User: Here is the target, a Roadblock/LAMTOR2 domain-containing protein from Erysiphaceae: MATTSNVSSIVTETMQRLSSKSSVIATIAIDRKTSTVLASSGQTGVFQFSKATTNAPAPNSSNESPPPTTSNITEFAVKIWDYVNNSLKMILDIDQEDDLKLLRVRTKKYELVIVPDNNYIFVVAHEIRP
And here is the starting nanobody: QVQLVESGGGLVQAGGSLRLSCAASGFTIESKYSWWYRQAPGKEREWVAAIGGGIDDTWYADSVKGRFTISRDNAKNTVYLQMNSLKPEDTAVYYCNVRETRAFGPTKNYWGQGTQVTVSA

Predicted starting complex, target first:
């Protein structure tokens, strides 16, 4: 079953395949060009920030709450997008004929598997097992 | 037919400027990563600059940072390298590389034939 009318069948099929694995908590697909979230599945709340990290005065923050959960996922996606771009630069600086195929990042919270291509970045969060 | 063609190379005095062009035909460069590399005689090919498919995502080797600017014109299907304040050590054949990367498939590389840049003292 397709997830949205605006998302390519490649994204839909890939998301279904990634989400079917038993250790997967959540999955997102990010647009490689714009860094926007194209699709998500599972417990996407794991991508939320637990606290604000900026110390700059907010332009409109004196009386207003932070944006909803969707903006946190959007900010997460931008951070992943930047990480992929910088990681590719590092790989090519080491070996100009290489390519970036996969990043695996284990944090205290989860393990992220990041699989980029020209059109998309797929991010899968896995549960951590001792 | 799939092809990348570099142009704009030549002989220039130190301190001068050149703009290299890398025109693609048979495929589109939009959303793909593009690179400029260079190779001086007897040396390994080295990376010079990169531009991604996203907003303001450019990267430069330390040796050219501040002097070279990579850019892309999607309407002309062309990648550019603006080279300012050229030095004799910038002398090399400059190559354009465009990559088609798939998450779950082989990476395709497109390379041009190169354009010679010679910087005289």
Where does the nanobody sit?

Advisor: It covers a mixed surface. Helices contribute the target's Thr14, Arg17 and Leu18, then Asn85, Leu88, Lys89, Leu92 and Asp93. Strands add Val115, Pro116 and Phe122, and loops supply Arg32, Lys33, Gln96 to Asp99, Lys101 and Asp117 to Asn119. So there are greasy patches ringed by charges of both signs. Structures and binding effects alike are computed here, with a model judging each interface; nothing is measured. Residues are numbered sequentially along each chain, not by an antibody scheme.

User: Start with CDR3 of the nanobody. What does F104T do?

Advisor: It performs about the same in silico, so the starting design remains the current lead. Phe104 packs against the target's Thr14 and Val115. Thr104 gives up that packing but hydrogen-bonds to Arg17. Perhaps the polar contact offsets the lost greasy one.

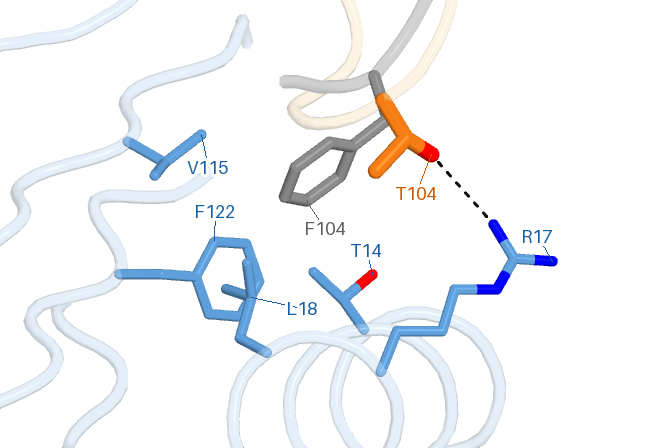
Close-up of F104T, with the old side chain in gray, the new one in orange and target residues Thr14, Arg17, Leu18, Val115 and Phe122 in blue. Only one of the repeated predictions is pictured each time, with dashes for its possible hydrogen bonds; a bond that most other predictions lack is treated as absent in the text.

User: And S31N, in CDR1?

Advisor: This candidate outperforms the current lead in silico and replaces it. Ser31 lies near the target's Asn118 and Asn119 with little real contact, whereas Asn31 hydrogen-bonds to Asn119. The longer, polar amide probably suits this polar loop better than a short hydroxyl.

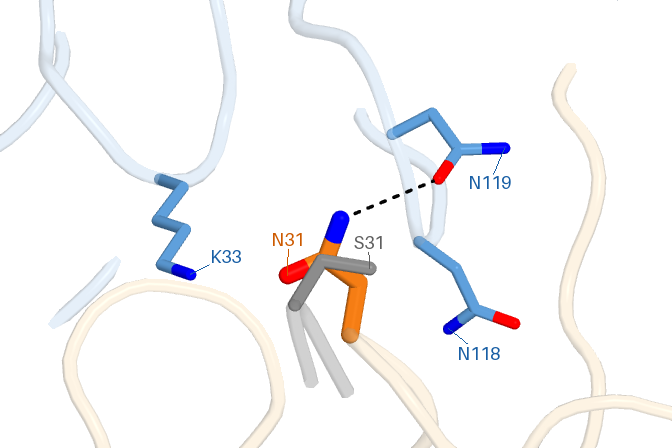
Close-up of S31N beside target residues Lys33, Asn118 and Asn119.

User: Back in CDR3, what about A103K?

Advisor: It is predicted to impair binding badly, and the lead stays as it was. Ala103 packs on the target's Asp117 and Phe122, while its backbone hydrogen-bonds to Asp117. The model finds no dependable placement for Lys103, so its contacts can't be read. A likely reason is that a long, charged chain fits poorly where a small one sat against a partly greasy surface.

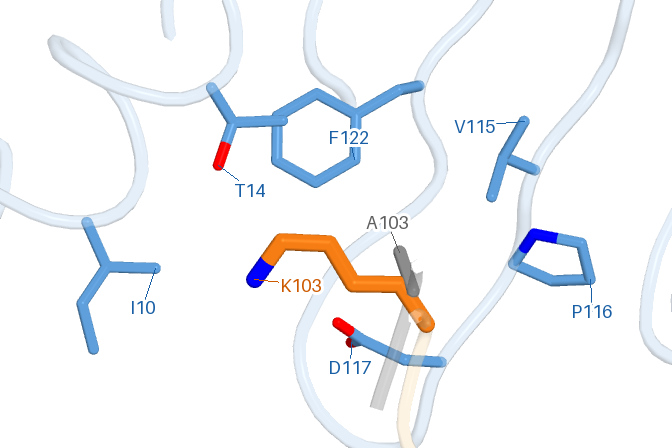
Close-up of A103K near target residues Ile10, Thr14, Val115, Pro116, Asp117 and Phe122.

User: Now CDR2. What happens with G54F?

Advisor: Binding is predicted to improve, and Phe54 is carried forward. Gly54 has almost no contact with the target's Arg32 and Lys33; Phe54 packs on Arg32 and Asn118. Elsewhere, the binder's Tyr33 gains packing on Leu92, Tyr37 a hydrogen bond to Glu97, and Glu100 packing on Asn118, although Trp59 loses its packing on Lys89. The simplest inference is that an aromatic ring supplies a contact surface that glycine lacks.

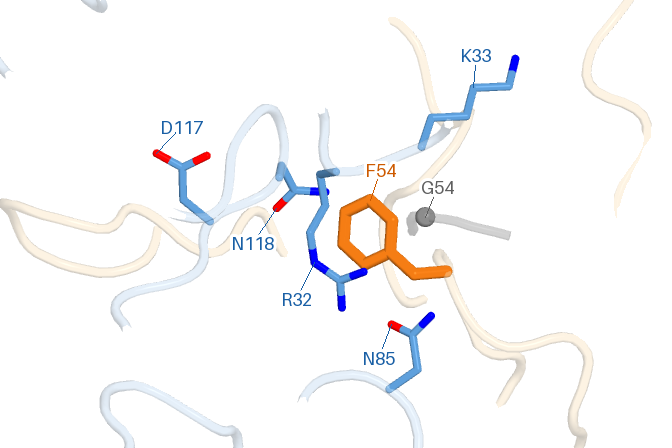
Close-up of G54F with target residues Arg32, Lys33, Asn85, Asp117 and Asn118.

User: Would a larger ring matter? Take F54W.

Advisor: The model sees no real difference, so Phe54 stays. Trp54 packs on the target's Arg32 and Lys33 and hydrogen-bonds to the backbone of Asn118. Asn31 also gains contacts with Asn118 and Asn119, but Trp47 loses packing on Glu97 and Glu100 loses it on Asn118. These gains and losses may roughly cancel.

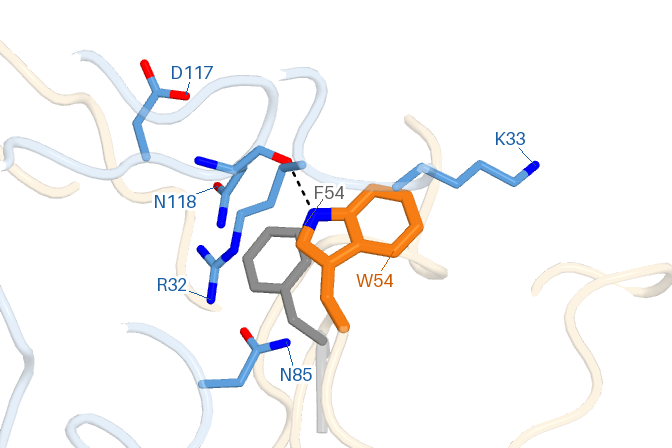
Close-up of F54W with target residues Arg32, Lys33, Asn85, Asp117 and Asn118.

User: What about G105S, in CDR3?

Advisor: It ranks level with the current lead and isn't adopted. Before and after, residue 105 makes the same contact: a hydrogen bond from its backbone to the target's Lys101. The serine side chain adds no contact of its own, which fits the flat result.

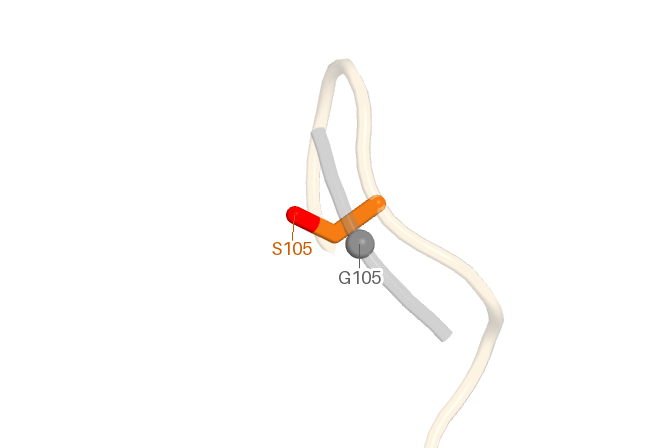
Close-up of G105S, where no target residue is close enough to be drawn.

User: Return to position 54 with a tyrosine: F54Y?

Advisor: Again there is no meaningful predicted change, and Phe54 is kept. Tyr54 preserves the packing on the target's Arg32 and Asn118 and adds hydrogen bonds to Asn118 and to the backbone of Asp117 and Asn118. The extra polar contacts earn no visible advantage; the contacts don't say why.

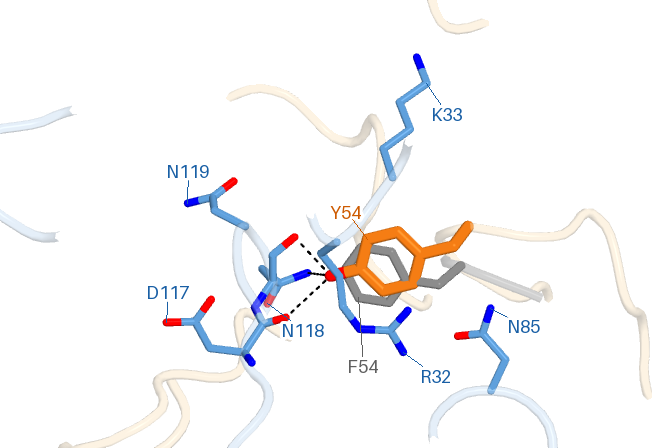
Close-up of F54Y with target residues Arg32, Lys33, Asn85, Asp117, Asn118 and Asn119.

User: And the same swap at the CDR3 phenylalanine, F104Y?

Advisor: That candidate underperforms in silico, so Phe104 remains. In this lead, Phe104 packs on the target's Thr14, Leu18, Val115 and Phe122. Tyr104 keeps only Thr14, and Thr101 loses its packing on Asp99. Tyrosine's added hydroxyl is probably a poor match for this mostly nonpolar pocket, and unlike the smaller Thr104 tried earlier, Tyr104 finds no polar partner there.

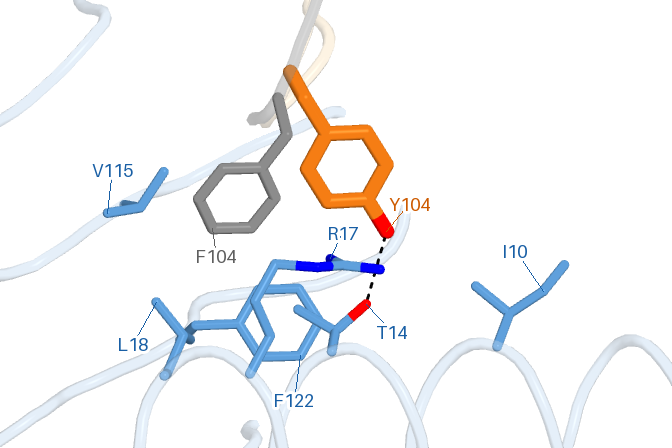
Close-up of F104Y with target residues Ile10, Thr14, Arg17, Leu18, Val115 and Phe122.

User: Next, T107N, near the end of CDR3.

Advisor: It is predicted to improve binding and becomes part of the lead. Thr107 hydrogen-bonds to the target's Lys101; Asn107 does so too and adds Asp99. The binder's Arg99 also gains a salt bridge with Asp99, while Thr101 loses packing there. An amide, able to both donate and accept hydrogen bonds, plausibly suits a spot between a lysine and an aspartate.

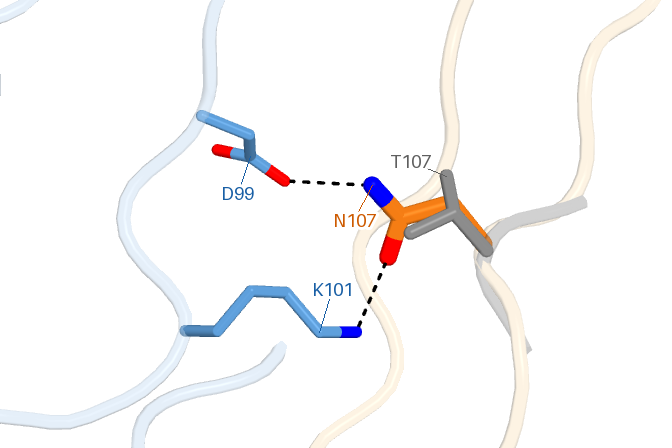
Close-up of T107N with target residues Asp99 and Lys101.

User: With Asn107 in place, how does F54Y fare?

Advisor: It is still on a par with the lead, which keeps Phe54. Both side chains pack on the target's Arg32, Lys33 and Asn118, and Tyr54 adds a hydrogen bond to the backbone of Asn118. The shared aromatic packing may matter more here than the hydroxyl.

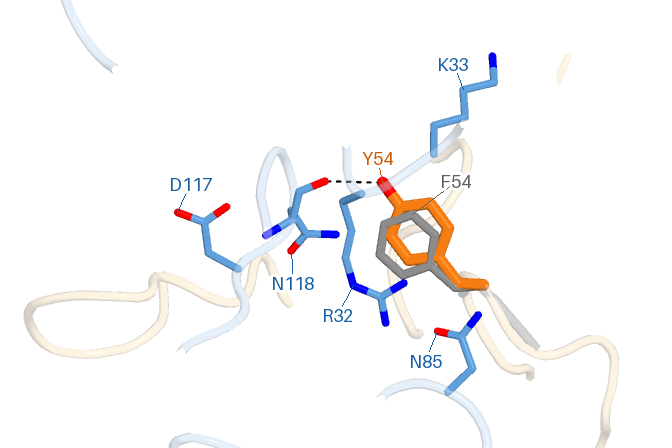
Close-up of F54Y on the lead carrying Asn107, with target residues Arg32, Lys33, Asn85, Asp117 and Asn118.

User: Beside it in CDR2, what does I55L do?

Advisor: The substitution is predicted to impair binding, and Ile55 stays. Ile55 packs on the target's Asn85 and Lys89, but Leu55 keeps only Asn85. The two side chains are equally greasy and equal in size, so the difference probably lies in their branching and how it fits this surface.

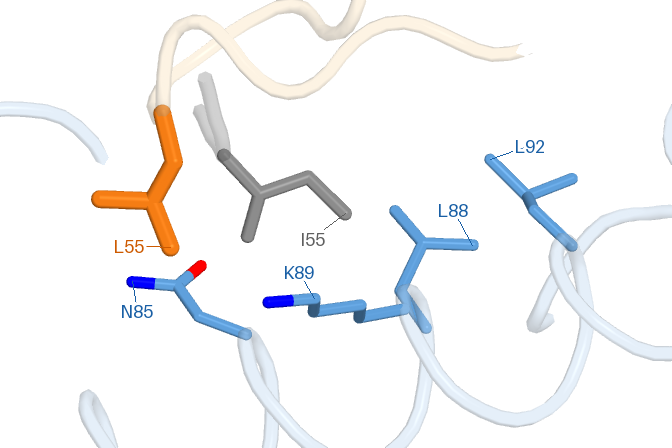
Close-up of I55L with target residues Asn85, Leu88, Lys89 and Leu92.

User: Try two CDR1 substitutions together, K32E/Y33F.

Advisor: The pair underperforms by a wide margin in silico and is dropped. Lys32 has only marginal contact with the target's Asn118, while Glu32 packs on it and hydrogen-bonds to it. Tyr33 packs on Leu88; Phe33 packs on Leu88 and Leu92. Asn31 loses a backbone hydrogen bond to Asn118, and Asp57 loses packing on Lys89. Those losses look too small to explain so large a drop, and the pair doesn't show which substitution is responsible.

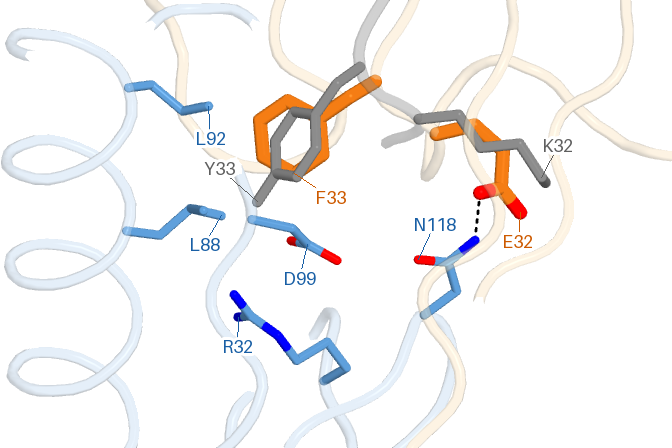
Close-up of K32E/Y33F with target residues Arg32, Leu88, Leu92, Asp99 and Asn118.

User: Another pair: W35V in CDR1 with T101S in CDR3?

Advisor: Together they outperform the current lead by a large margin in silico, and both are carried forward. Trp35 packs on the target's Gln96 and hydrogen-bonds to its backbone; Val35 has no steady target contact. Tyr33 takes over both of those interactions, and Ile55 gains packing on Leu88. Ser101 retains Thr101's contacts with Asp99, Asp117 and Asn118. One inference is that the smaller Val35 makes room for Tyr33, but the two substitutions weren't separated, so neither can claim the gain.

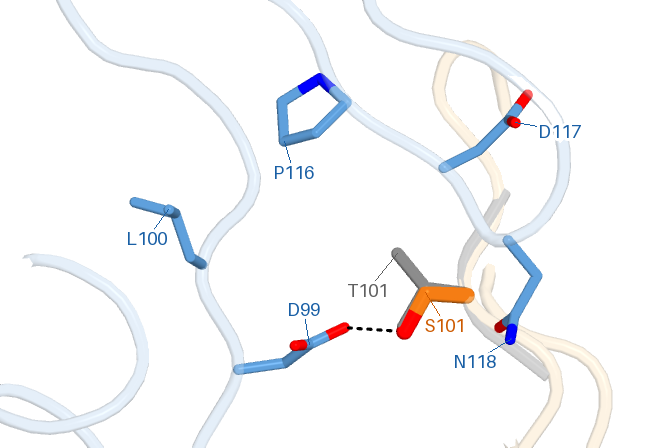
Close-up of T101S, from the W35V/T101S candidate, with target residues Asp99, Leu100, Pro116, Asp117 and Asn118.

User: Then what does Y33I do to this lead?

Advisor: Binding is predicted to suffer, so Tyr33 is retained. Tyr33 packs on the target's Leu92 and Gln96 and hydrogen-bonds to the Gln96 backbone. Ile33 keeps only the Leu92 packing, and the binder's Arg99 loses its salt bridge with Asp99. Isoleucine can fill greasy space but has no polar group to offer Gln96, a likely part of the cost.

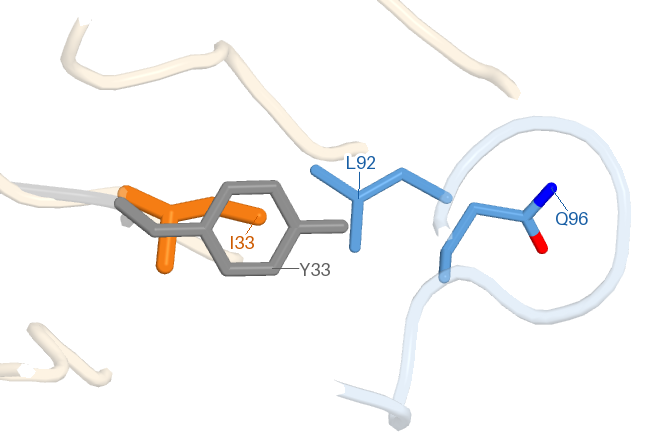
Close-up of Y33I with target residues Leu92 and Gln96.

User: And I55K/G105S, joining CDR2 and CDR3?

Advisor: This candidate underperforms in silico, and the lead is unchanged. Ile55 packs on the target's Asn85, Leu88 and Lys89; Lys55 keeps only Asn85. Asp57 also loses its salt bridge with Lys89. Residue 105 keeps its backbone hydrogen bond to Lys101, and G105S alone made no difference on an earlier lead. Suspicion therefore falls on Lys55, whose positive charge is unsuited to a neighboring lysine, though the pair doesn't prove it.

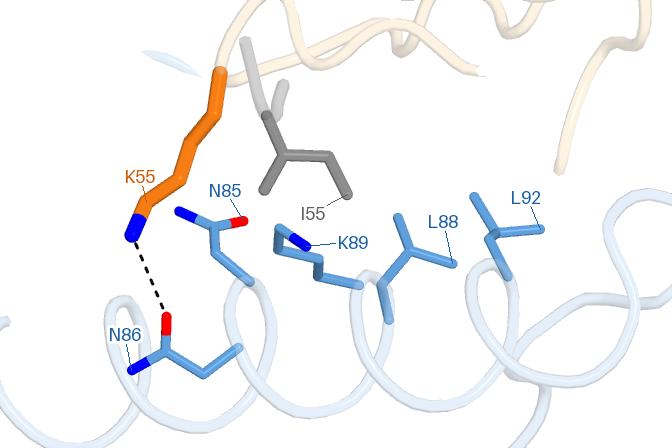
Close-up of I55K, from the I55K/G105S candidate, with target residues Asn85, Asn86, Leu88, Lys89 and Leu92.

User: What about F54H, with position 101 returned to threonine: F54H/S101T?

Advisor: The prediction barely moves, so Phe54 and Ser101 stay. Phe54 packs on the target's Arg32, Lys33 and Asn118; His54 packs only on Arg32 but hydrogen-bonds to the Asn118 backbone. Thr101 keeps most of Ser101's contacts, losing one backbone hydrogen bond to Asn118. Histidine's smaller, more polar ring may trade packing for polar contact, but any opposing effects of the two substitutions would be hidden.

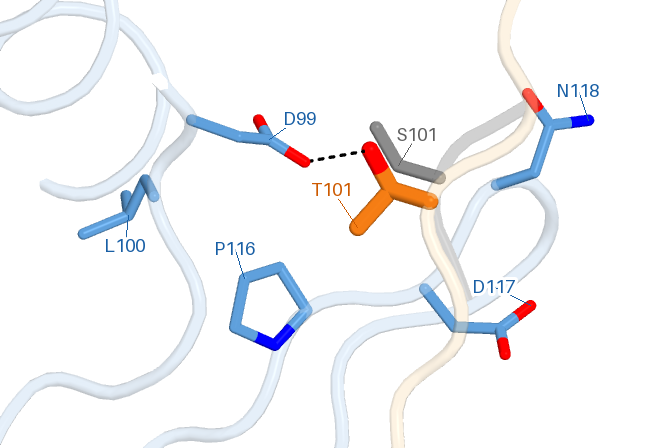
Close-up of S101T, from the F54H/S101T candidate, with target residues Asp99, Leu100, Pro116, Asp117 and Asn118.

User: Now W59Q/S101T, again pairing CDR2 with CDR3.

Advisor: The pair is predicted to impair binding and isn't adopted. Trp59 packs on the target's Leu92 and Gln96 and hydrogen-bonds to Asp93. Gln59 keeps the Asp93 bond and adds one to the Leu92 backbone, but loses the packing. Tyr33 also loses its hydrogen bond to the Gln96 backbone. Thr101 preserves Ser101's contacts, so the lost aromatic surface at 59 is the likelier cause, though it isn't isolated.

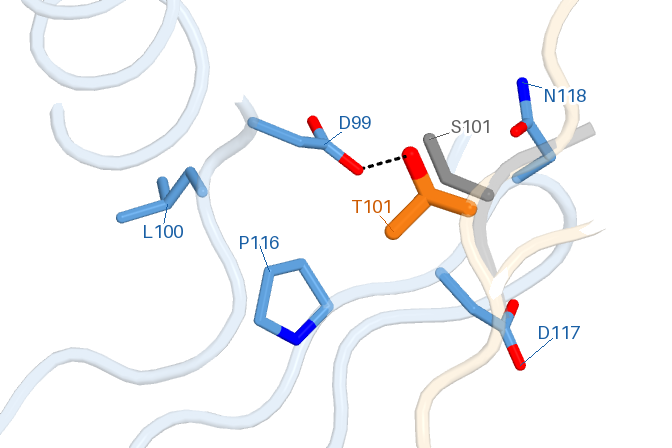
Close-up of S101T, from the W59Q/S101T candidate, with target residues Asp99, Leu100, Pro116, Asp117 and Asn118.

User: How does F54Y do on this lead, with Val35 and Ser101 present?

Advisor: It comes out level once more, and Phe54 stays. Tyr54 matches the packing on the target's Arg32, Lys33 and Asn118 and adds a hydrogen bond to the Asn118 backbone. Asp57 is also no longer close to the like-charged Asp93. Neither change brings a predicted gain, and the contacts don't explain why.

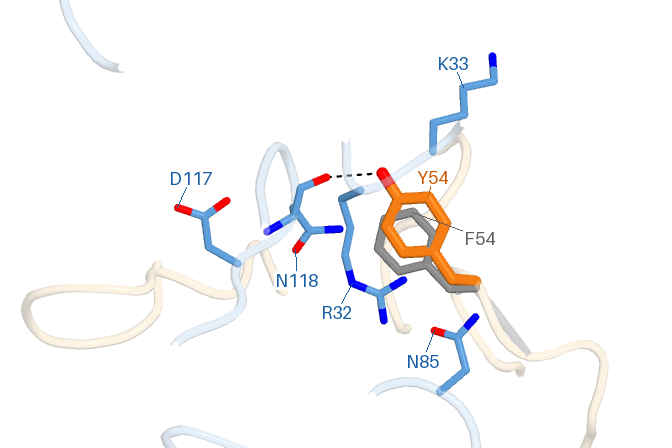
Close-up of F54Y on the lead carrying Val35 and Ser101, with target residues Arg32, Lys33, Asn85, Asp117 and Asn118.

User: Which candidate is the overall best?

Advisor: The one carrying S31N/W35V/G54F/T101S/T107N, which is predicted to bind far better than the starting nanobody. Its sequence is: QVQLVESGGGLVQAGGSLRLSCAASGFTIENKYSVWYRQAPGKEREWVAAIGGFIDDTWYADSVKGRFTISRDNAKNTVYLQMNSLKPEDTAVYYCNVRESRAFGPNKNYWGQGTQVTVSA

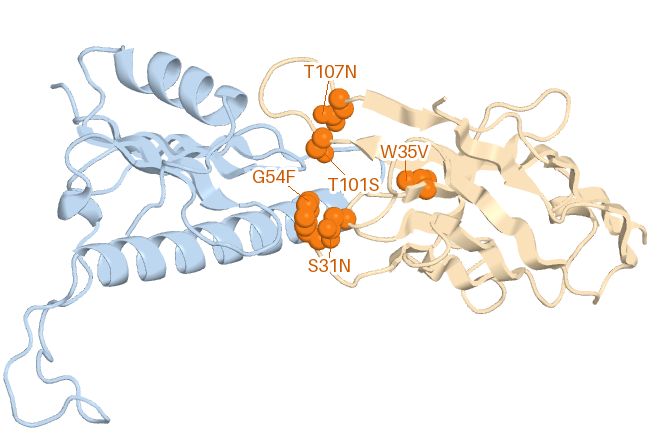
The whole final complex, with the target in pale blue, the binder in pale orange and the side chains that differ from the start as orange spheres.

User: So what does this target want from a binder?

Advisor: The predictions favor an aromatic side chain at 54, over the target's Arg32, Lys33 and Asn118: Phe, Trp and Tyr are interchangeable there, and His held level alongside S101T. They favor Ile at 55, against Asn85, Leu88 and Lys89. Leu is worse, and Lys probably is too. Trp59 seems worth keeping for its packing on Leu92 and Gln96.

In CDR1, Asn at 31 suits the polar Asn118 and Asn119 loop, and Tyr at 33 combines packing with a hydrogen bond to Gln96. Val at 35 looks promising, but it was only tested together with T101S.

In CDR3, Asn at 107 serves Asp99 and Lys101. Position 103 favors a small residue such as Ala, and Lys there is the clearest thing to avoid. Phe at 104 suits the greasy pocket around Val115 and Phe122; Tyr is worse, while Thr was tolerated on the starting design. Position 105 accepts Gly or Ser, since its contact comes from the backbone.

Also best avoided is K32E with Y33F, though which of the two does the harm is unknown. Finally, extra hydrogen bonds are no guarantee: Tyr54 gained them on three different leads without any predicted benefit.